# Side-chain swaps in a nanobody against a Pseudoalteromonas Fis family regulator

The target was a Fis family transcriptional regulator from Pseudoalteromonas: MTKTEKRLDNALRKVLTTACENIKDVHRDFSHLTHTINLKKPDNTLQVTCFFIDDFALAQANCQQQLPSIERELIEQLRVMGIKPQSINFLVA

The starting nanobody, numbered sequentially rather than by an antibody scheme: EVQLLESGGGEVQPGGSLRLSCAASGFTFSNYFDSWYRQAPGKQREWVSTISSDGRTLYAESVKGRFTISRDNAKNTLYLQMSSLRAEDTAVYYCAKVVFPEGGGPRPLLEYWGQGTLVTVKP

Backbone model:
């Protein structure tokens, strides 16, 4: 891993940690998120997966339009780095 | 192939009742939730009610106390019992099944939709 790739990795982890905390502040039943990225091609390979605590929490989030709000938070936080996620997915932990 | 088929729509007087059904075929997932949505002419589709895989229910505020969602697993059929119907309940009603992935790793949500059944509450 190059110095540039390591700096990108560290910055990305910090941004996503902040986003996760902001999401938890608003969405009580949000559990955590994970990500994958090819650091050699970061502009087009970031995938984020968001987890809710159980199936009822996910159903509630979907029905009460929480998912677009979470997507907006992630996109806004990642804009600072100039990165757009390729995908944002929602699962049950 | 998964198919969802709504039925039970029709015309009704204000204060009347209808029961909508959604029969599923070819659907074999265990990790999902069922929902009813509706779309009035010229408006966006709006959520009505949801029942989770473990049977817990949610309702939009506009229908709470008047509509009841239920499921008969033996018949693979979802229901919406509507009572105290009002003119603003006039819409095409859709059932939906949303499958969430099992296991690790990210996967997109899978959505299956019916074709809709028209409910008209006369003025």
């Amino acid at each position: 891993m190059t110095k540039t790739e390591k700096r990108l990795d560290n910055a990305l982890r910090k941004v996503l940690t902040t986003a996760c905390e902001n999401i938890k502040d608003v969405h009580r039943d949000f559990s955590h998120l994970t990500h994958t990225i090819n650091l050699k091609k970061p502009d087009n390979t970031l995938q984020v997966t968001c987890f809710f605590i159980d199936d009822f929490a996910l159903a509630q989030a979907n029905c009460q339009q929480q998912l677009p709000s979470i997507e907006r938070e992630l996109i806004e936080q990642l804009r600072v780095m100039g990165i757009k996620p390729q995908s944002i997915n929602f699962l049950v932990a | 192939e998964v198919q969802l088929l709504e039925s039970g729509g029709g015309e009704v007087q204000p204060g009347g009742s209808l029961r909508l059904s959604c029969a599923a075929s070819g659907f074999t997932f265990s990790n999902y939730f069922d929902s009813w949505y509706r779309q009035a002419p010229g408006k966006q589709r709006e959520w009505v009610s949801t029942i989770s895989s473990d049977g817990r229910t949610l309702y939009a505020e506009s229908v709470k106390g008047r509509f009841t969602i239920s499921r008969d697993n033996a018949k693979n059929t979802l229901y919406l019992q509507m009572s105290s119907l009002r003119a603003e309940d006039t819409a095409v009603y859709y059932c939906a099944k949303v499958v969430f992935p099992e296991g690790g790793g990210p996967r997109p949500l899978l959505e299956y939709w019916g074709q809709g059944t028209l409910v008209t509450v006369k003025p």

All structures and binding effects described here were computed, and none was measured in an experiment.

## F33K + R107S

The binder's Phe33, in CDR1, lay against the target's helical residues Leu58, Ala59 and Asn62, while Arg107, in CDR3, grazed target Asn89 and Phe90. The double mutant lost predicted affinity. It had no reliable placement on the target. Putting a charge on a largely nonpolar patch was a plausible cause, although the two swaps were not separated.

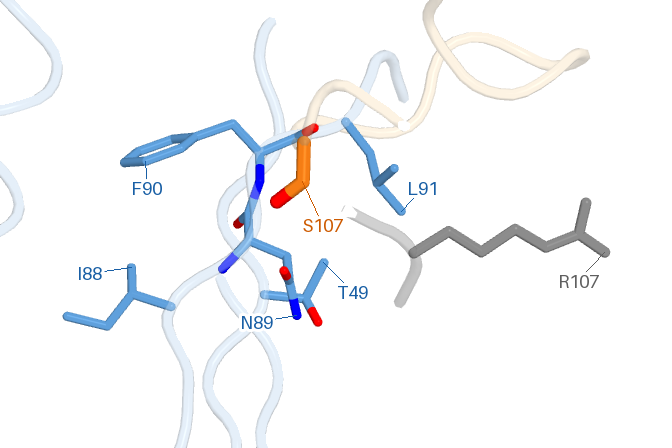
R107S overlaid on the parent's pose near target Asn89 and Phe90, with the old side chain gray, the new one orange and target residues blue. Dashes in these pictures mark polar contacts in a single prediction; a bond that most other predictions lack is treated as absent in the text.

## F33V + S52L

Phe33 was changed this time alongside Ser52, a CDR2 residue resting on target Phe56. Together the swaps were predicted to make the nanobody bind worse. No convincing complex emerged. Valine may have covered too little of the helix, or leucine may have crowded Phe56.

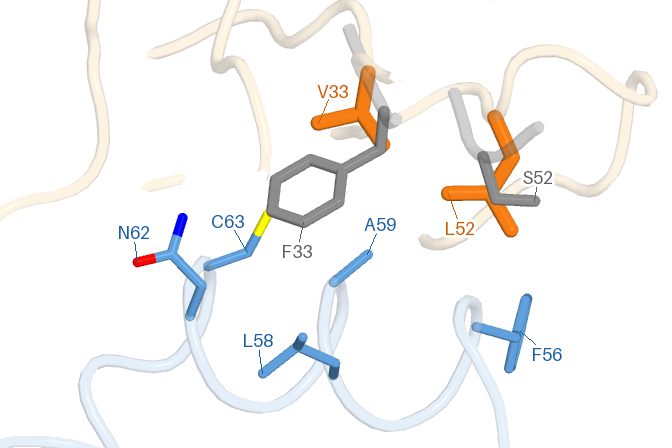
F33V + S52L beside target Phe56, Leu58, Ala59 and Asn62.

## G103V + P106H

In CDR3, Gly103 had no consistent partner and Pro106 only brushed target Asn89. Modelled binding improved after these swaps, and the mutant became the parent sequence. Val103 lightly touched target Val92, and His106 hydrogen-bonded to target Thr49. That bond, which proline's side chain could not offer, may have helped, but neither swap was tested alone.

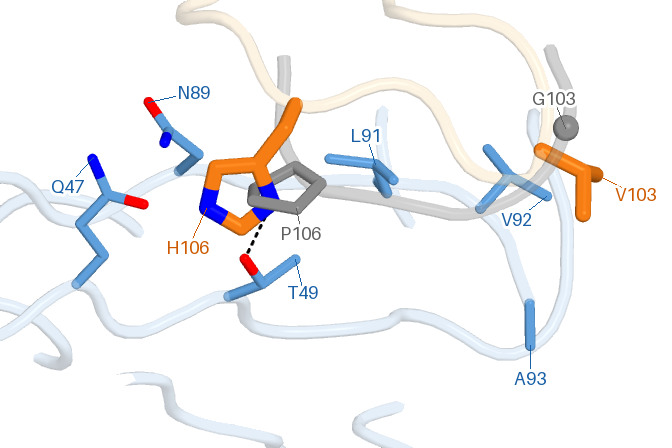
G103V + P106H near target Thr49, Asn89, Leu91 and Val92.

## V98L

Val98, early in CDR3, made marginal contact with target Asn62. The leucine mutant lost a great deal of predicted affinity. It could not be docked with confidence. So faint an original contact did not explain this, though a longer side chain might have disturbed the base of the loop.

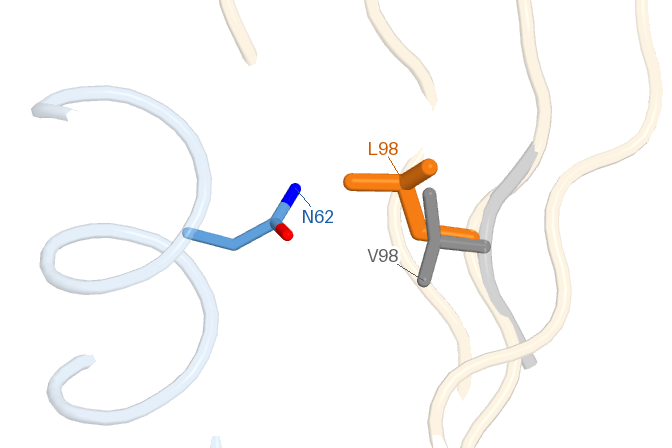
V98L overlaid on the parent's pose beside target Asn62.

## F33V

Here valine alone replaced the CDR1 ring that covered target Leu58, Ala59 and Asn62. In the model, this made the nanobody bind far worse. No dependable binding mode remained. Hydrophobicity by itself was apparently insufficient, and the position probably needed the reach and flat face of the ring.

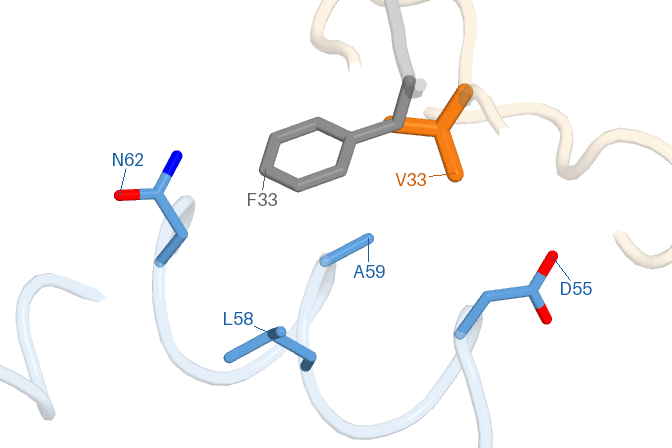
F33V with target Asp55, Leu58, Ala59 and Asn62.

## L58Y

The binder's own Leu58, in CDR2, sat against target Phe56 and Gln60. Predicted binding was sharply reduced after the swap. The mutant found no well-defined orientation, perhaps because a long, rigid phenol could not fit where leucine had.

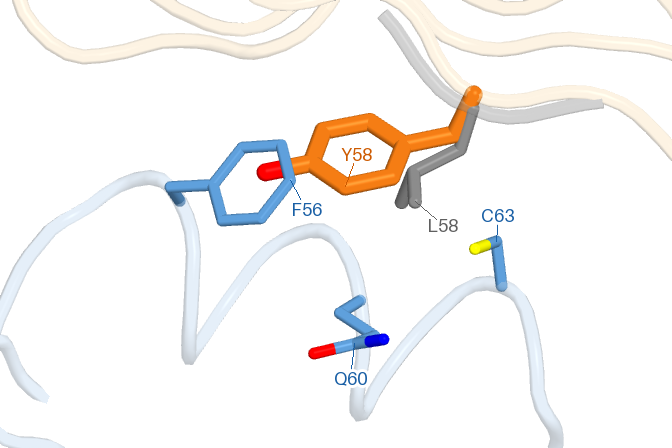
L58Y superposed on the parent's pose near target Phe56, Gln60 and Cys63.

## V98L + F100P

The swap at Val98, beside target Asn62, was paired with one at CDR3's Phe100, which contacted target Asp55, Leu58 and Val92. This mutant lost much of its computed affinity. Its position on the target was uncertain. Proline removed an aromatic surface and would have constrained the backbone, but V98L had been very damaging alone, so proline's share was unknown.

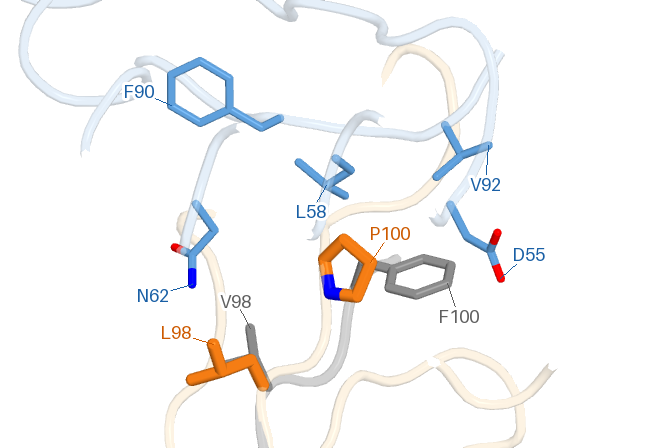
V98L + F100P overlaid on the parent's pose near target Asp55, Leu58, Asn62 and Val92.

## P108G

Pro108, in CDR3, just reached target Asn89. Glycine was predicted to make the nanobody bind better, and it joined the parent sequence.

Gly108 itself only skimmed target Leu58, Phe90 and Leu91, but the nanobody shifted. Its Asn31 gained a hydrogen bond to target Asp55, its Phe33 traded target Leu58 and Asn62 for Asp55 and Phe56, and its Ser52 left Phe56. The benefit probably came from backbone freedom that let the interface resettle.

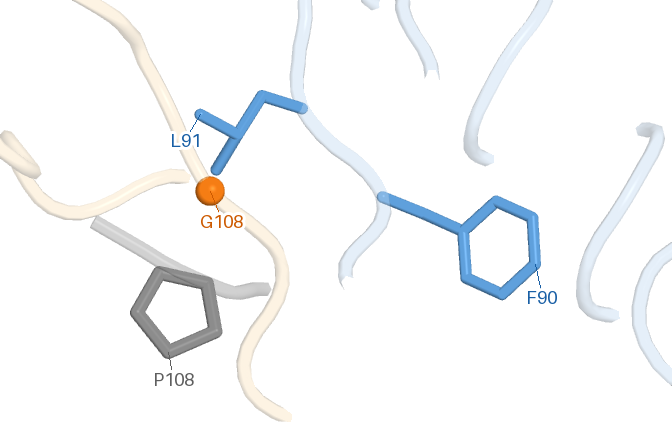
P108G near target Phe90 and Leu91, with the previous binder superposed on the new pose.

## R56W

Arg56, in CDR2, had formed a salt bridge with target Asp54 in the starting design, but now simply leaned on target Phe56. Computed binding fell steeply with tryptophan in its place. The model gave no trustworthy complex, suggesting that the bulky indole was hard to accommodate even beside an aromatic partner.

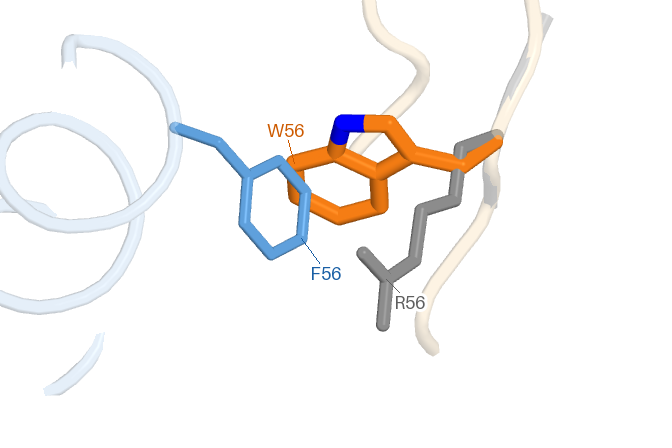
R56W overlaid on the parent's pose beside target Phe56.

## R56T

The same arginine, lying on target Phe56, was next shortened to threonine. The mutant roughly kept its predicted affinity, and the parent sequence retained arginine. Thr56 made no persistent target contact. Arginine's packing therefore seemed dispensable, and tryptophan's penalty more likely arose from what it added.

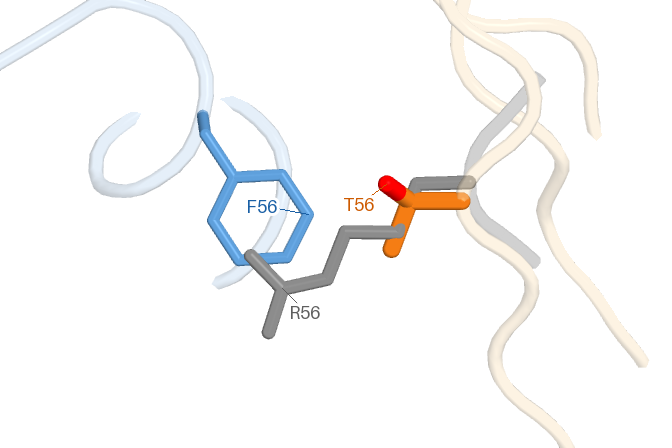
R56T beside target Phe56.

## R107H + G108A

By now the binder's Arg107 lay against target Val92 and shared a main-chain hydrogen bond with it, while Gly108 grazed target Leu58, Phe90 and Leu91. The two swaps made the modelled nanobody bind worse.

Both new residues merely brushed target Asn89, and the nanobody moved toward its earlier contacts. Its Phe33 left target Asp55 and Phe56 for Asn62, its Ser52 regained Phe56, and its Ser53 replaced Asn31 in bonding to Asp55. This fitted the idea that glycine permitted the newer arrangement, although losing arginine could also have been responsible.

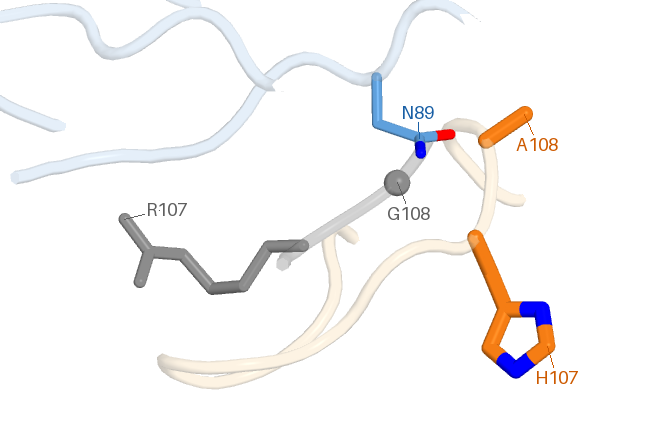
R107H + G108A near target Asn89, with the previous binder superposed on the new pose.

## T50S

Thr50, in CDR2, was in slight contact with target Cys63. Predicted binding improved greatly after the swap, and serine entered the parent sequence.

Ser50 touched Cys63 just as lightly, and the changes lay elsewhere. The binder's Phe33 exchanged target Asp55 for Cys63, its Ser52 returned to target Phe56, and its Phe100 reached target Ala59. Removing a methyl group may have let these side chains settle more closely on the helix.

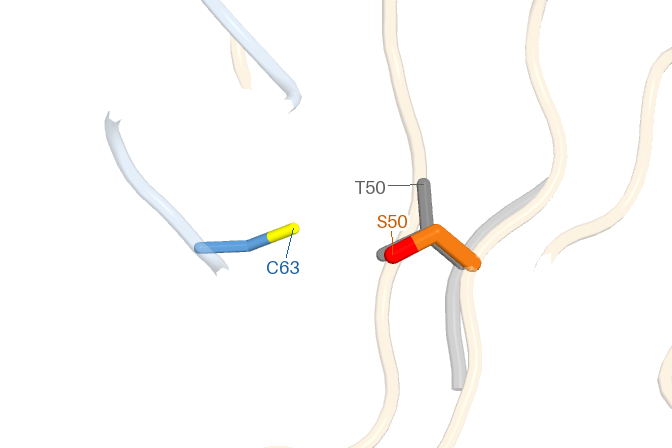
T50S beside target Cys63.

## G108F

Gly108, still just within reach of target Leu58, Phe90 and Leu91, was given an aromatic side chain. The mutant lost affinity in the prediction.

Phe108 made only glancing contact with Phe90 and Leu91. Meanwhile the binder's Val103 came off target Leu91, its His106 lost a hydrogen bond to the target Val92 backbone, and its Arg107 stopped packing against target Asp55. As with proline and possibly alanine, a side chain here seemed to hinder the loop's fit.

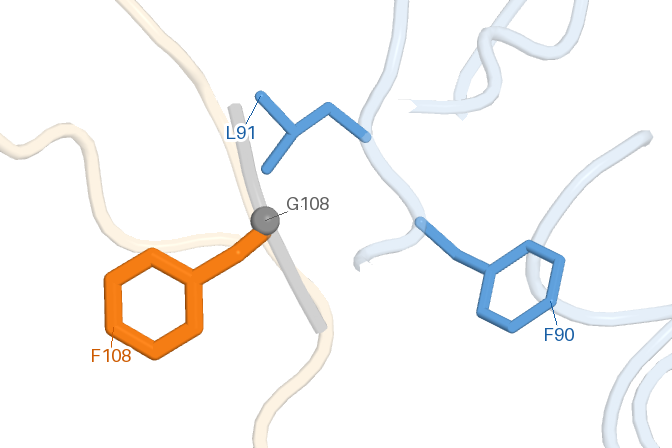
G108F beside target Phe90 and Leu91.

## F33Y + S52T

The binder's Phe33 now covered target Phe56, Ala59 and Cys63, and its Ser52 also met Phe56. Adding a hydroxyl to one and a methyl to the other was predicted to make binding far worse.

Both residues kept their partners, though framework Trp47 lost contact with target Gln64. The contacts hardly accounted for so large a drop. A snug surface may have had no room for extra atoms, but the cost could not be assigned to either swap.

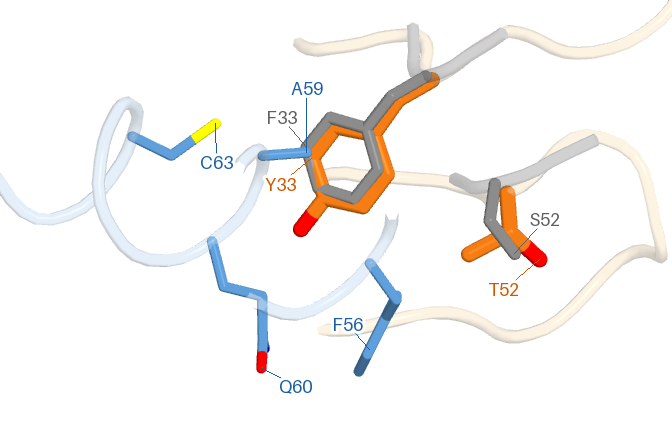
F33Y + S52T with target Phe56, Ala59, Gln60 and Cys63.

## H106Q

His106, in CDR3, rested on the target's strand residues Phe51 and Leu91 and hydrogen-bonded to the backbone of Val92. Modelled binding was reduced after the swap. Gln106 kept only Leu91, and the binder's Val103 lost its own contact with that residue. Glutamine could in principle have made the bond, but the flat imidazole probably combined packing and bonding geometry better.

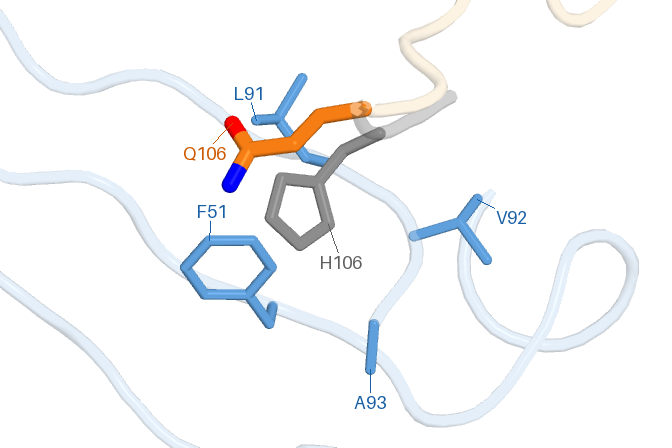
H106Q with target Phe51, Leu91, Val92 and Ala93.

## L109K

Leu109, in CDR3, nestled against target Leu58 and Asn62. The lysine mutant suffered a large loss of predicted affinity. No credible docking remained, plausibly because a charged group had been brought against the target's leucine, where shedding water would be costly.

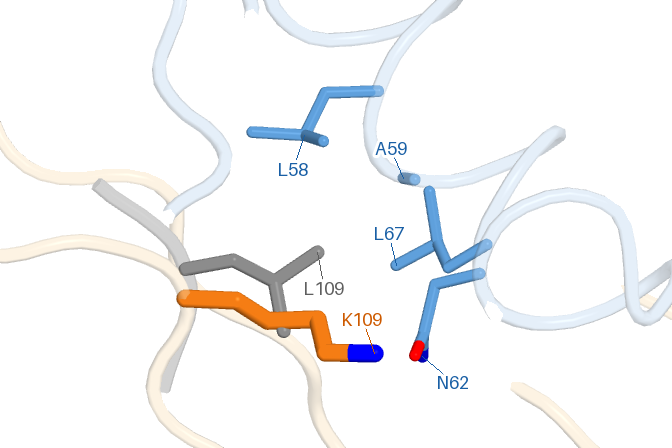
L109K overlaid on the parent's pose near target Leu58, Ala59, Asn62 and Leu67.

## T50S + G103V + P106H + P108G

The best design carried these four swaps. It had a confidently modelled interface and was predicted to bind far better than the starting nanobody.

Its sequence was: EVQLLESGGGEVQPGGSLRLSCAASGFTFSNYFDSWYRQAPGKQREWVSSISSDGRTLYAESVKGRFTISRDNAKNTLYLQMSSLRAEDTAVYYCAKVVFPEVGGHRGLLEYWGQGTLVTVKP

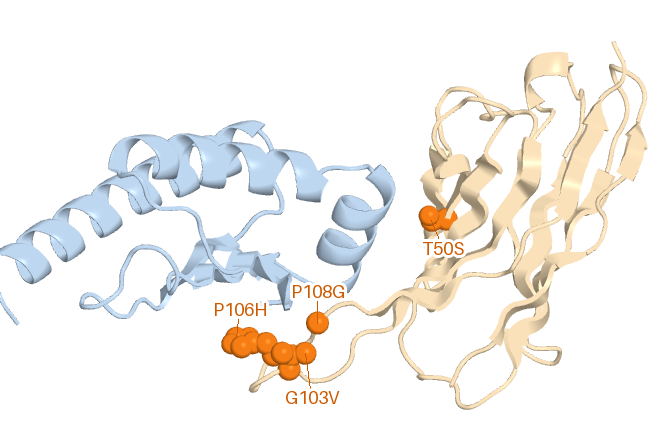
The final complex, with the target pale blue, the binder pale orange and the side chains that differ from the start as orange spheres.

## What the predictions favored

On the target's helix, the predictions favored close, largely nonpolar packing. The binder's Phe33 covered target Phe56, Ala59 and Cys63, supported by binder Leu58, Phe100 and Leu109 and by framework Tyr37 and Trp47. Serine suited binder position 50 better than threonine, while position 56 accepted arginine or threonine. Polar contacts completed this face, with binder Asn31 and Glu111 hydrogen-bonding to target Asp55 and Asn62, respectively.

Along the target's C-terminal strand, the preferred CDR3 had Val103 against target Leu91, a histidine at 106 that both packed and hydrogen-bonded, and a flexible glycine at 108. Its Arg107 paired with the backbone of target Val92 and formed a salt bridge with target Asp55.

The models argued against shrinking binder Phe33, putting lysine at 109 or giving 108 a side chain. They also disfavored extra bulk in the form of tryptophan at 56, tyrosine at 58, leucine at 98 or the combination F33Y + S52T.